The target is large ribosomal subunit protein uL23 from Candidatus Paceibacterota.

Target sequence: MNHKIIRKPVVTEKTIARANSDNVYTFEVSRTADKNAIKAAIEETYGVTVLAVNNVMRPKTLKRTGQKRLTSLTPKTKKALIKLKNGETIALFDVGGSK

Starting minibinder sequence: SPEEEREFREWREIFLTTERLLLRRLRRAMRRLRREGAREPVREALGRIRRFLAQMARIQPRVYEELAGEFRRRVERVMREN

Folding the sequences together gives this model.
Amino acid sequence: MNHKIIRKPVVTEKTIARANSDNVYTFEVSRTADKNAIKAAIEETYGVTVLAVNNVMRPKTLKRTGQKRLTSLTPKTKKALIKLKNGETIALFDVGGSK
Amino acid sequence: SPEEEREFREWREIFLTTERLLLRRLRRAMRRLRREGAREPVREALGRIRRFLAQMARIQPRVYEELAGEFRRRVERVMREN
């Protein structure tokens, strides 16, 4: 059983741009982790101050019958949008996401 | 273990993606240096590369050991081309 709350950073041109413009960082986290657990894990791992955590659930894969949950594989992870204190960054996203 | 190898592959892809973006920024900075004499964009781009490598060495040392050497060589090549 993997006990890791923070699975990996989500590093794309879109998420880097969001980090640079809004100081919001995107991570793939355990589906069952609550906001306080995510906040604590990020602060400990990256040495930063988290102001807010917003979870973004990926749409579940739907069967042709329209059922949203029971007949589709539920992802083991979800995305979390993590707002940091102004002036703090996570180096993995600090690549200068402008053109 | 299979999970450790999957994690290694995922982080390897993160490294390579970030490397590509950092090199693109460095190339742009070098063009500005040549065109305008502006040194700050190059200094800033190299600083980001250094911080990225330091963070990778701490968080994912196996990925760092495999990929950092070639990344540094690519950085040097970009600096010489301009």

All structures and changes in binding described here are computed predictions, and none has been checked by measurement.

## Round 1: Q55E+F71M

Computed against the starting design, Q55E+F71M is strongly positive for binding. In binder helix 2, Gln55 rests against target Tyr46 and Ala91 and hydrogen-bonds to the Leu92 backbone. Glu55 keeps these partners, reaches Ile90 and also bonds to the Ala91 backbone, plausibly because a carboxylate suits backbone NH groups. Binder Thr18 and Arg51 gain hydrogen bonds to target Leu92 and Thr89, respectively.

Binder position 71, in helix 3, has no lasting target contact before or after, but the two mutations cannot be credited separately. Both carry forward into the reference, the design on which each new round builds.

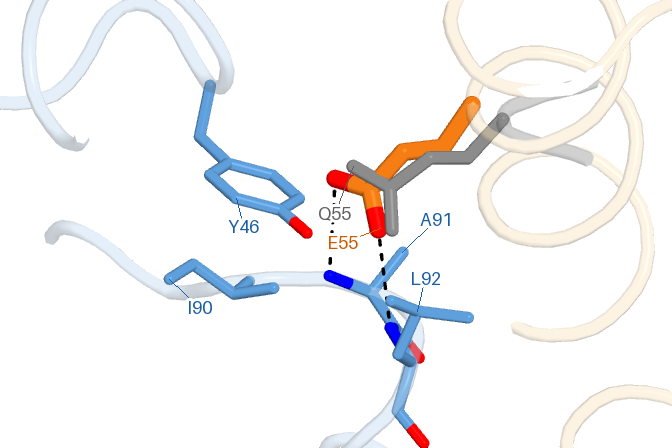
Q55E, with the old side chain gray, the new one orange, and target Tyr46, Ile90, Ala91 and Leu92 blue. Throughout, dashed lines are the polar contacts of just the one model drawn; only those that persist from model to model count as bonds in the text.

## Round 2: R51Y+R58Q

R51Y+R58Q is predicted to render the binder far less potent at binding the target. In binder helix 2, Arg51 forms a salt bridge with target Asp94, hydrogen-bonds to Thr89 and leans on Ala91, while binder Arg58 bonds to the target backbone at Thr45. The variant cannot be placed reliably on the target. Losing two long, charged hydrogen-bond donors is a likely cause, though their shares are unknown.

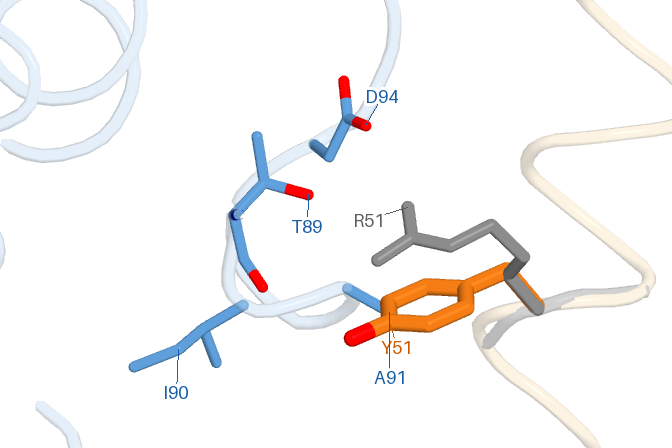
R51Y, overlaid on the reference pose, with target Thr89, Ile90, Ala91 and Asp94.

## Round 3: P2E

Bottom line on P2E: poorer predicted binding. At the start of binder helix 1, neither Pro2 nor Glu2 stays in contact with the target. A salt bridge between binder Glu10 and target Arg7 disappears, but the contacts offer no direct link to the mutation.

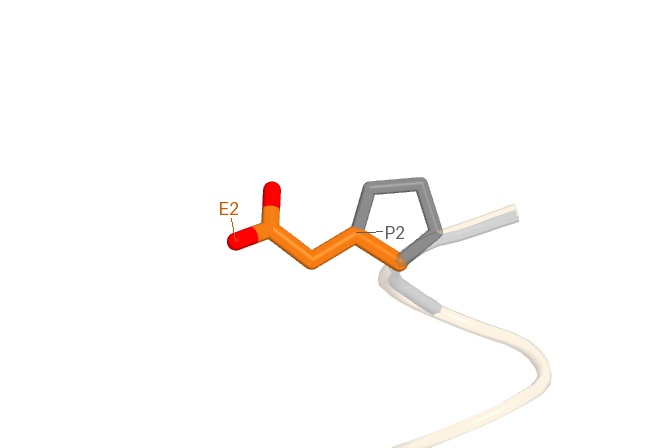
P2E, with no target residue near enough to draw.

## Round 4: E7Y+L22W

Against the reference, E7Y+L22W computes as strongly negative for binding. Both sites lie in binder helix 1. Tyr7 trades the salt bridge of Glu7 with target Lys4 for contact with target His3. Binder Leu22 sits against target Val95, and the larger Trp22 spreads onto target Asp94 too. Binder Thr18 also lets go of target Leu92. The lost charge pair, the added bulk or both could be responsible.

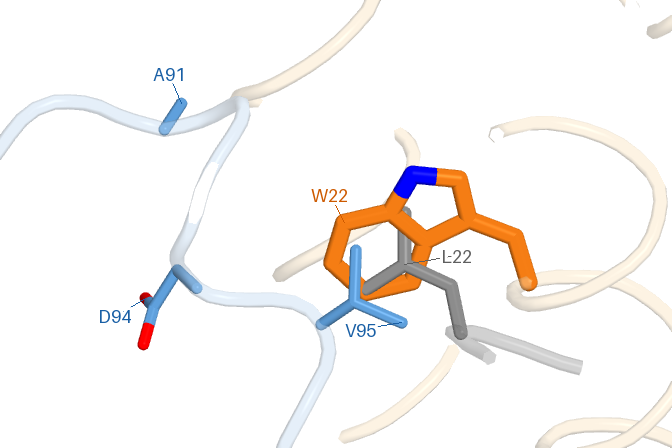
L22W beside target Ala91, Asp94 and Val95.

## Round 5: L21D+F52W

L21D+F52W is expected to make the binder much less potent. Binder Leu21, in helix 1, covers target Val95, and binder Phe52, in helix 2, meets target Leu92. No trustworthy arrangement emerges for the variant. Aspartate would put charge against a nonpolar surface and tryptophan might crowd it, so either could spoil the fit.

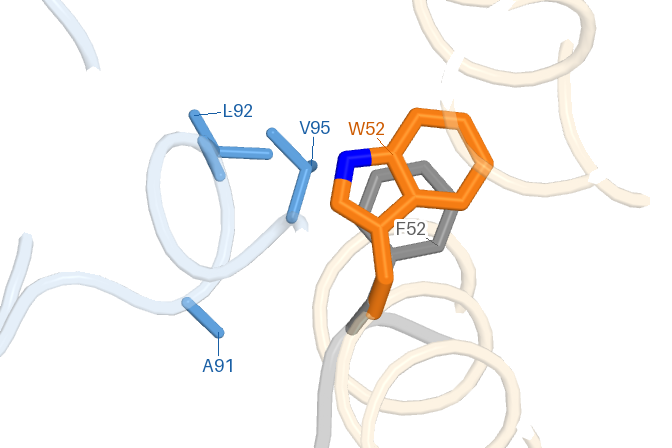
F52W with target Ala91, Leu92 and Val95.

## Round 6: R48Q

The bottom line for R48Q is much poorer modelled binding. Arg48, in binder helix 2, lies along target Asp94, Val95 and Gly96 and pairs its charge with Asp94. With Gln48, the binder's placement is uncertain. The shorter, neutral side chain probably cannot replace the reach and charge of arginine.

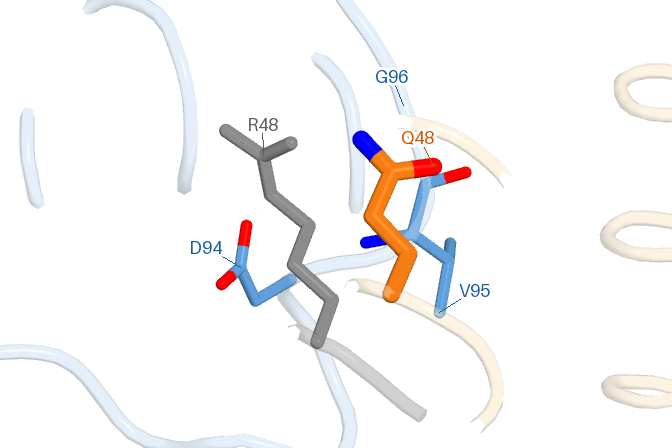
R48Q near target Asp94, Val95 and Gly96.

## Round 7: R58N

Computed against the reference, R58N is strongly negative for binding. Binder Arg58 hydrogen-bonds to the backbone of target Thr45, whereas Asn58 makes no stable contact, presumably because it is too short. Elsewhere, binder Thr18 shifts from target Leu92 to Val95, and binder Arg48 exchanges its packing against target Asp94 for a backbone hydrogen bond.

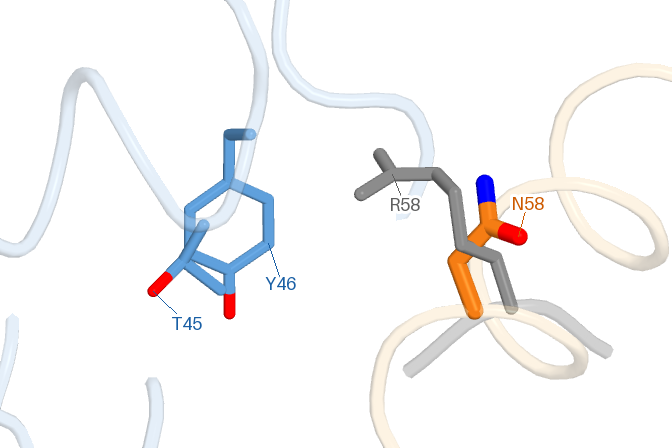
R58N with target Thr45 and Tyr46.

## Round 8: E7H+I59S

In the prediction, E7H+I59S renders the binder far less potent. Binder His7, like Tyr7, meets target His3 and gives up the salt bridge to Lys4. In binder helix 2, Ile59 presses against target Tyr46, but Ser59 only grazes Tyr46 and Thr45. Binder Glu10 and Thr18 also lose target Arg7 and Leu92, respectively. Charge pairing and nonpolar packing decline together, so neither mutation can be singled out.

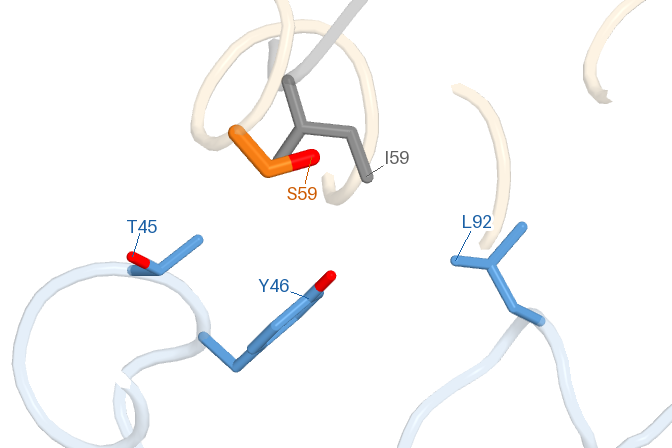
I59S beside target Thr45, Tyr46 and Leu92.

## Round 9: R58M

Bottom line on R58M: much poorer predicted binding. Binder Met58 is long enough to brush target Thr45, but its side chain cannot donate the hydrogen bond that Arg58 makes. Binder Thr18 and Arg48 lose their respective contacts with target Leu92 and Val95. Together with R58N, this suggests that the position needs both length and a donor.

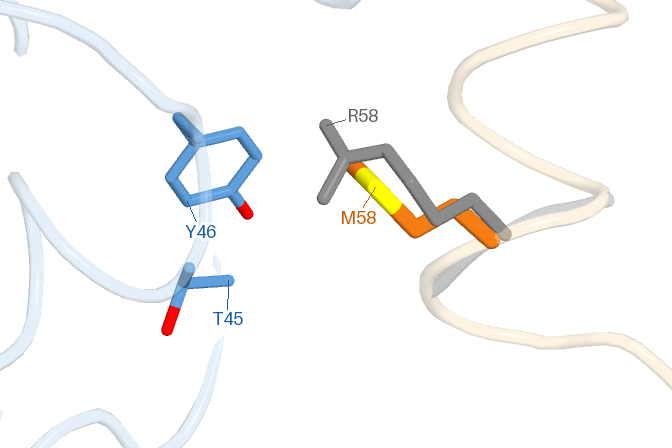
R58M near target Thr45 and Tyr46.

## Round 10: R48V

Relative to the reference, R48V computes as strongly negative for binding. Binder Val48 still touches target Asp94, but lacks the salt bridge and no longer reaches Val95 or Gly96. Binder Thr18 and Met56 both come away from target Leu92, and new contacts from binder Ile14 and Arg25 do not compensate. As with glutamine, missing length and charge are the likely problem.

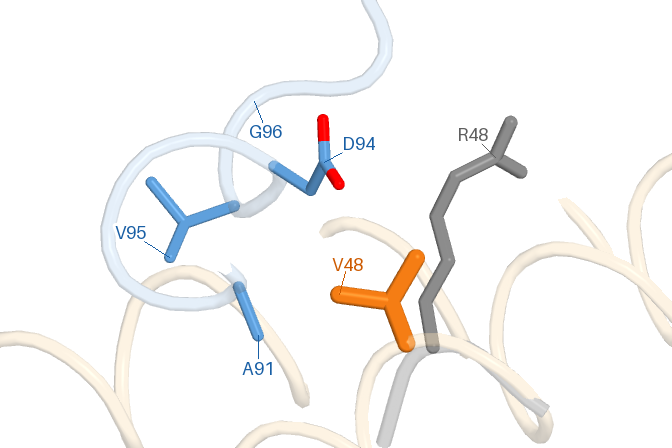
R48V with target Ala91, Asp94, Val95 and Gly96.

## Round 11: R25W

R25W is predicted to leave the binder far less potent. Arg25, in binder helix 1, only skims the target's tail from Val95 to Ser98. Trp25 settles against target Val95 and Gly96, but binder Arg48 loses Val95, and binder Thr18 moves from target Leu92 onto Val95. The large ring seems to gain its contacts at its neighbours' expense.

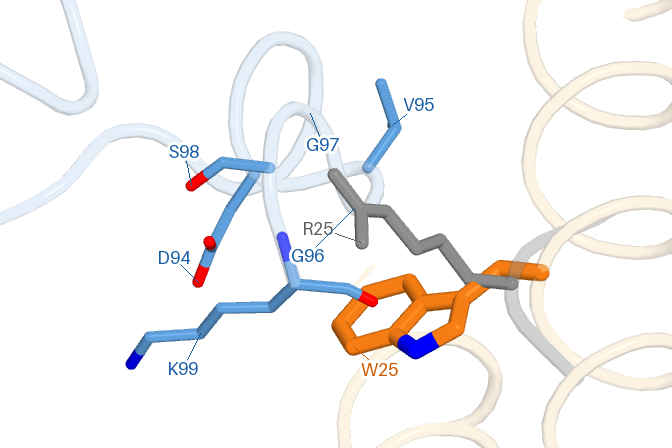
R25W alongside the target stretch from Asp94 to Lys99.

## Round 12: E55Y

For E55Y, the bottom line is much poorer computed binding. Binder Glu55 fits against target Tyr46, Ile90 and Ala91 while bonding to the backbone of Ala91 and Leu92. The Tyr55 variant has no dependable bound structure. A bulky aromatic ring probably cannot reproduce the compact hydrogen bonding of the carboxylate.

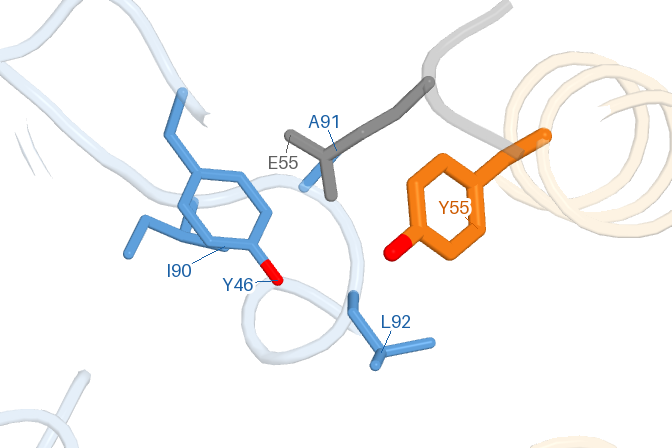
E55Y with target Tyr46, Ile90, Ala91 and Leu92.

## Round 13: R25S

Computed against the reference, R25S is positive for binding. Binder Ser25 replaces the glancing contacts of arginine with a hydrogen bond to the backbone of target Val95. Unlike tryptophan, it costs no contacts elsewhere, which suggests that a small polar side chain suits this spot beside the target's tail. R25S joins Q55E+F71M in the reference.

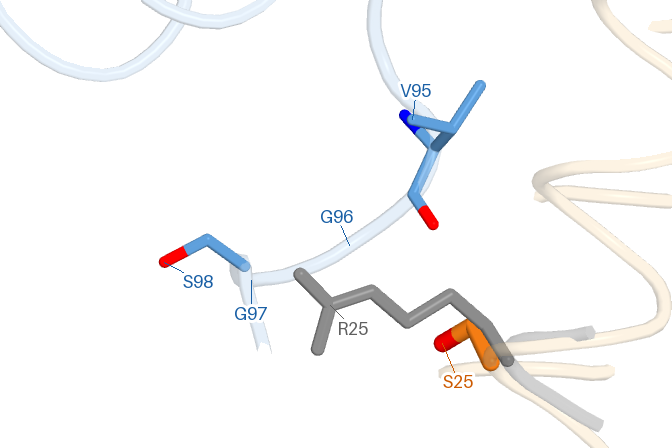
R25S beside target Val95, Gly96, Gly97 and Ser98.

## Round 14: R28H+E55G

R28H+E55G is expected to render the binder much less potent than the new reference. Arg28, in binder helix 1, hydrogen-bonds to the backbone of target Gly97, and His28 keeps no hold on the target. Binder Gly55 gives up all the glutamate's contacts, and binder Thr18 loses target Leu92. Glycine may also loosen helix 2, but the two mutations' costs cannot be separated.

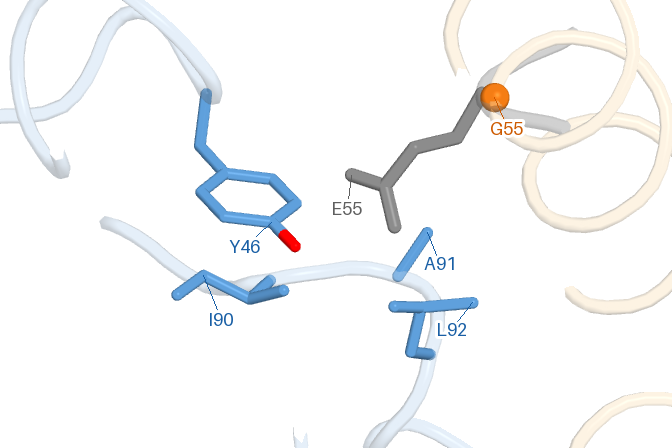
E55G near target Tyr46, Ile90, Ala91 and Leu92.

## Round 15: T18K+R51I

Bottom line on T18K+R51I: much poorer predicted binding. Thr18, in binder helix 1, engages only target Leu92. Lys18 touches target Val11, Leu92 and Val95 and bonds to the backbone of Ala91, Leu92 and Asp94. Binder Ile51, however, loses the arginine's links to target Thr89 and Asp94, and binder Glu55 loses target Tyr46 and Ala91. These losses may outweigh the gains, or the lysine may itself disturb the site.

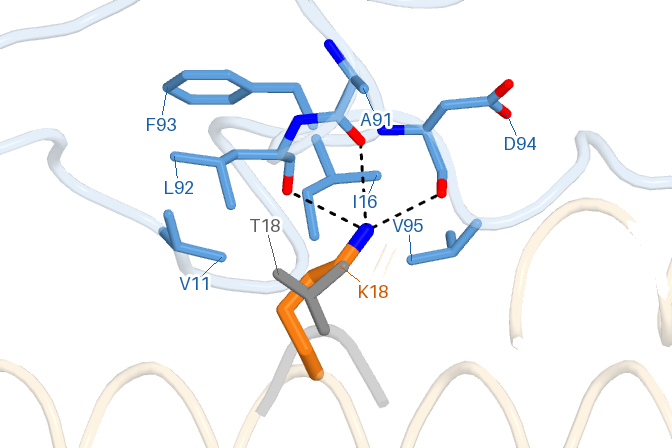
T18K with target Val11, Ile16 and the stretch from Ala91 to Val95.

## Round 16: E55K

Against the reference, E55K computes as strongly negative for binding. Binder Lys55 merely rests on target Leu92, without the backbone hydrogen bonds of Glu55. Binder Thr18 and Arg58 lose their bonds to target Leu92 and Thr45 as well. Lysine's side chain cannot accept hydrogen bonds, which supports the idea that this site favors a well-placed acceptor.

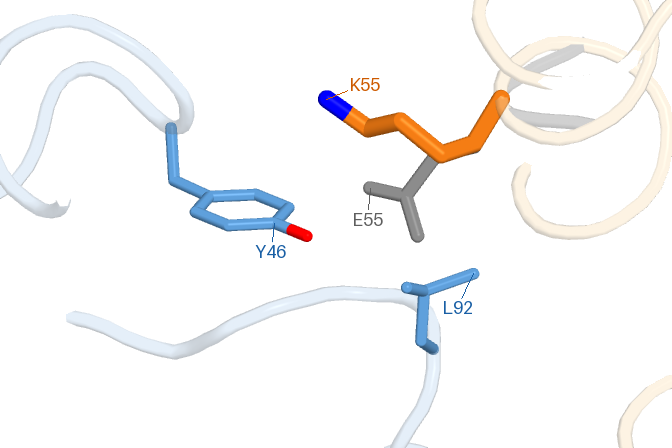
E55K, with the old binder overlaid on the new pose, beside target Tyr46 and Leu92.

## Round 17: E10D+F52S

As modelled, E10D+F52S makes the binder less potent. In binder helix 1, Asp10 turns the faint contact of Glu10 with target Lys8 into a salt bridge. Binder Ser52 loses the phenylalanine's packing against target Leu92 and scarcely reaches Ala91, while binder Arg24 loses its salt bridge to target Glu13. Uncovering Leu92 plausibly costs more than the new charge pair returns, though neither mutation is tested alone.

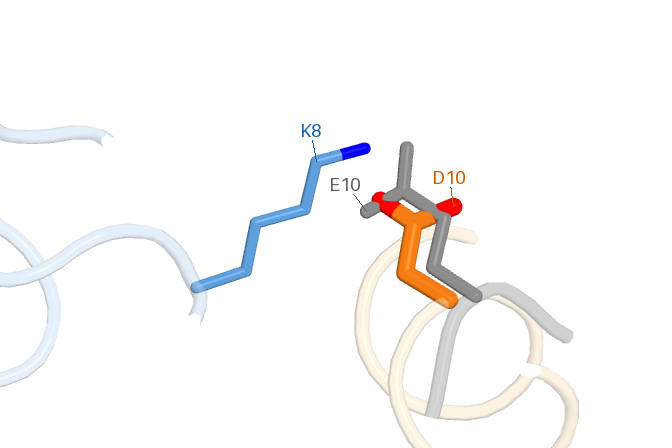
E10D next to target Lys8.

## Round 18: I14T

The bottom line for I14T is poorer expected binding. In binder helix 1, both Ile14 and Thr14 lie against target Pro9, so the contacts do not explain the difference. The smaller, more polar threonine may simply be a poorer match for the nonpolar proline ring.

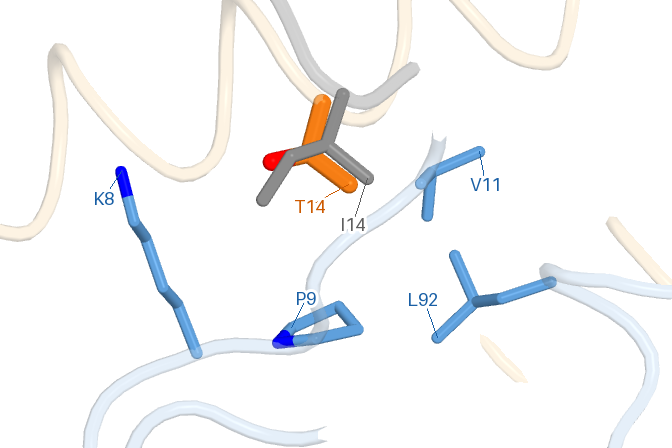
I14T with target Lys8, Pro9, Val11 and Leu92.

## Round 19: I59L

Computed against the reference, I59L is positive for binding. Binder Leu59 keeps the contact with target Tyr46 and adds Met1. In helix 1, binder Thr17 gains target Val11, and binder Leu21 gains target Glu13 and Ile16. In exchange, binder Glu55 loses target Tyr46 and its backbone hydrogen bonds. Leucine branches farther from the backbone than isoleucine, which may let the helices settle into broader packing. I59L is kept.

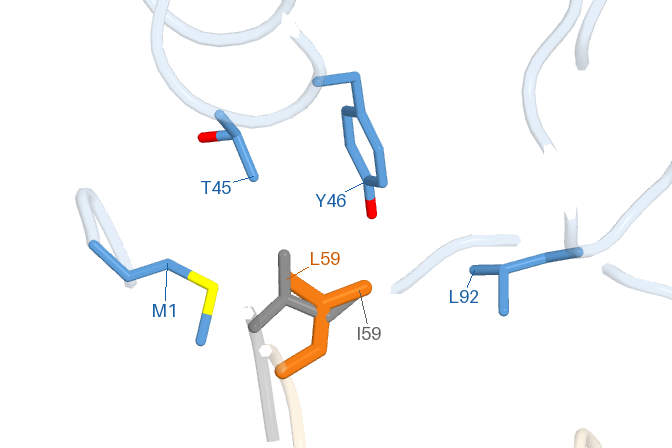
I59L beside target Met1, Thr45, Tyr46 and Leu92.

## What the target wants from a binder

The best design overall carries R25S+Q55E+I59L+F71M. It is predicted to bind far better than the start, and its interface is modelled with confidence.

Final sequence: SPEEEREFREWREIFLTTERLLLRSLRRAMRRLRREGAREPVREALGRIRRFLAEMARLQPRVYEELAGEMRRRVERVMREN

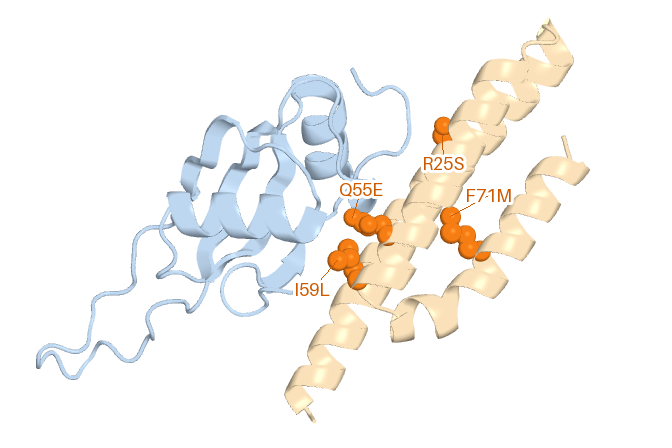
The final complex, with the target pale blue, the binder pale orange and the side chains that differ from the start as orange spheres.

The predictions favor a nonpolar centre built from binder helices 1 and 2. Binder Trp11, Phe52 and Met56 surround target Leu92, binder Leu21 and Leu22 cover target Val95, and binder Ile14 meets target Pro9. Leucine does best of the residues tried at binder position 59, against target Tyr46 and Met1. Binder Thr18 bonds to the target's Leu92 backbone, a contact missing from many poorer variants.

Around this centre, they favor arginine at binder position 48, along target Asp94 to Gly96, and at 58, reaching target Thr45. Binder Arg51 pairs with target Asp94, though it is only ever changed alongside another residue. Binder position 25 prefers a small polar serine. Position 55 prefers glutamate to tyrosine or lysine, although its backbone hydrogen bonds are absent from the final model and may not be the whole reason.

The predictions disfavor shortening or neutralizing binder Arg48 and Arg58, placing large aromatic rings at binder positions 25 or 55, and making the nonpolar centre more polar, a change isolated only at position 14. They also give no reason to pursue new contacts for their own sake, since several variants that gain them rank lower.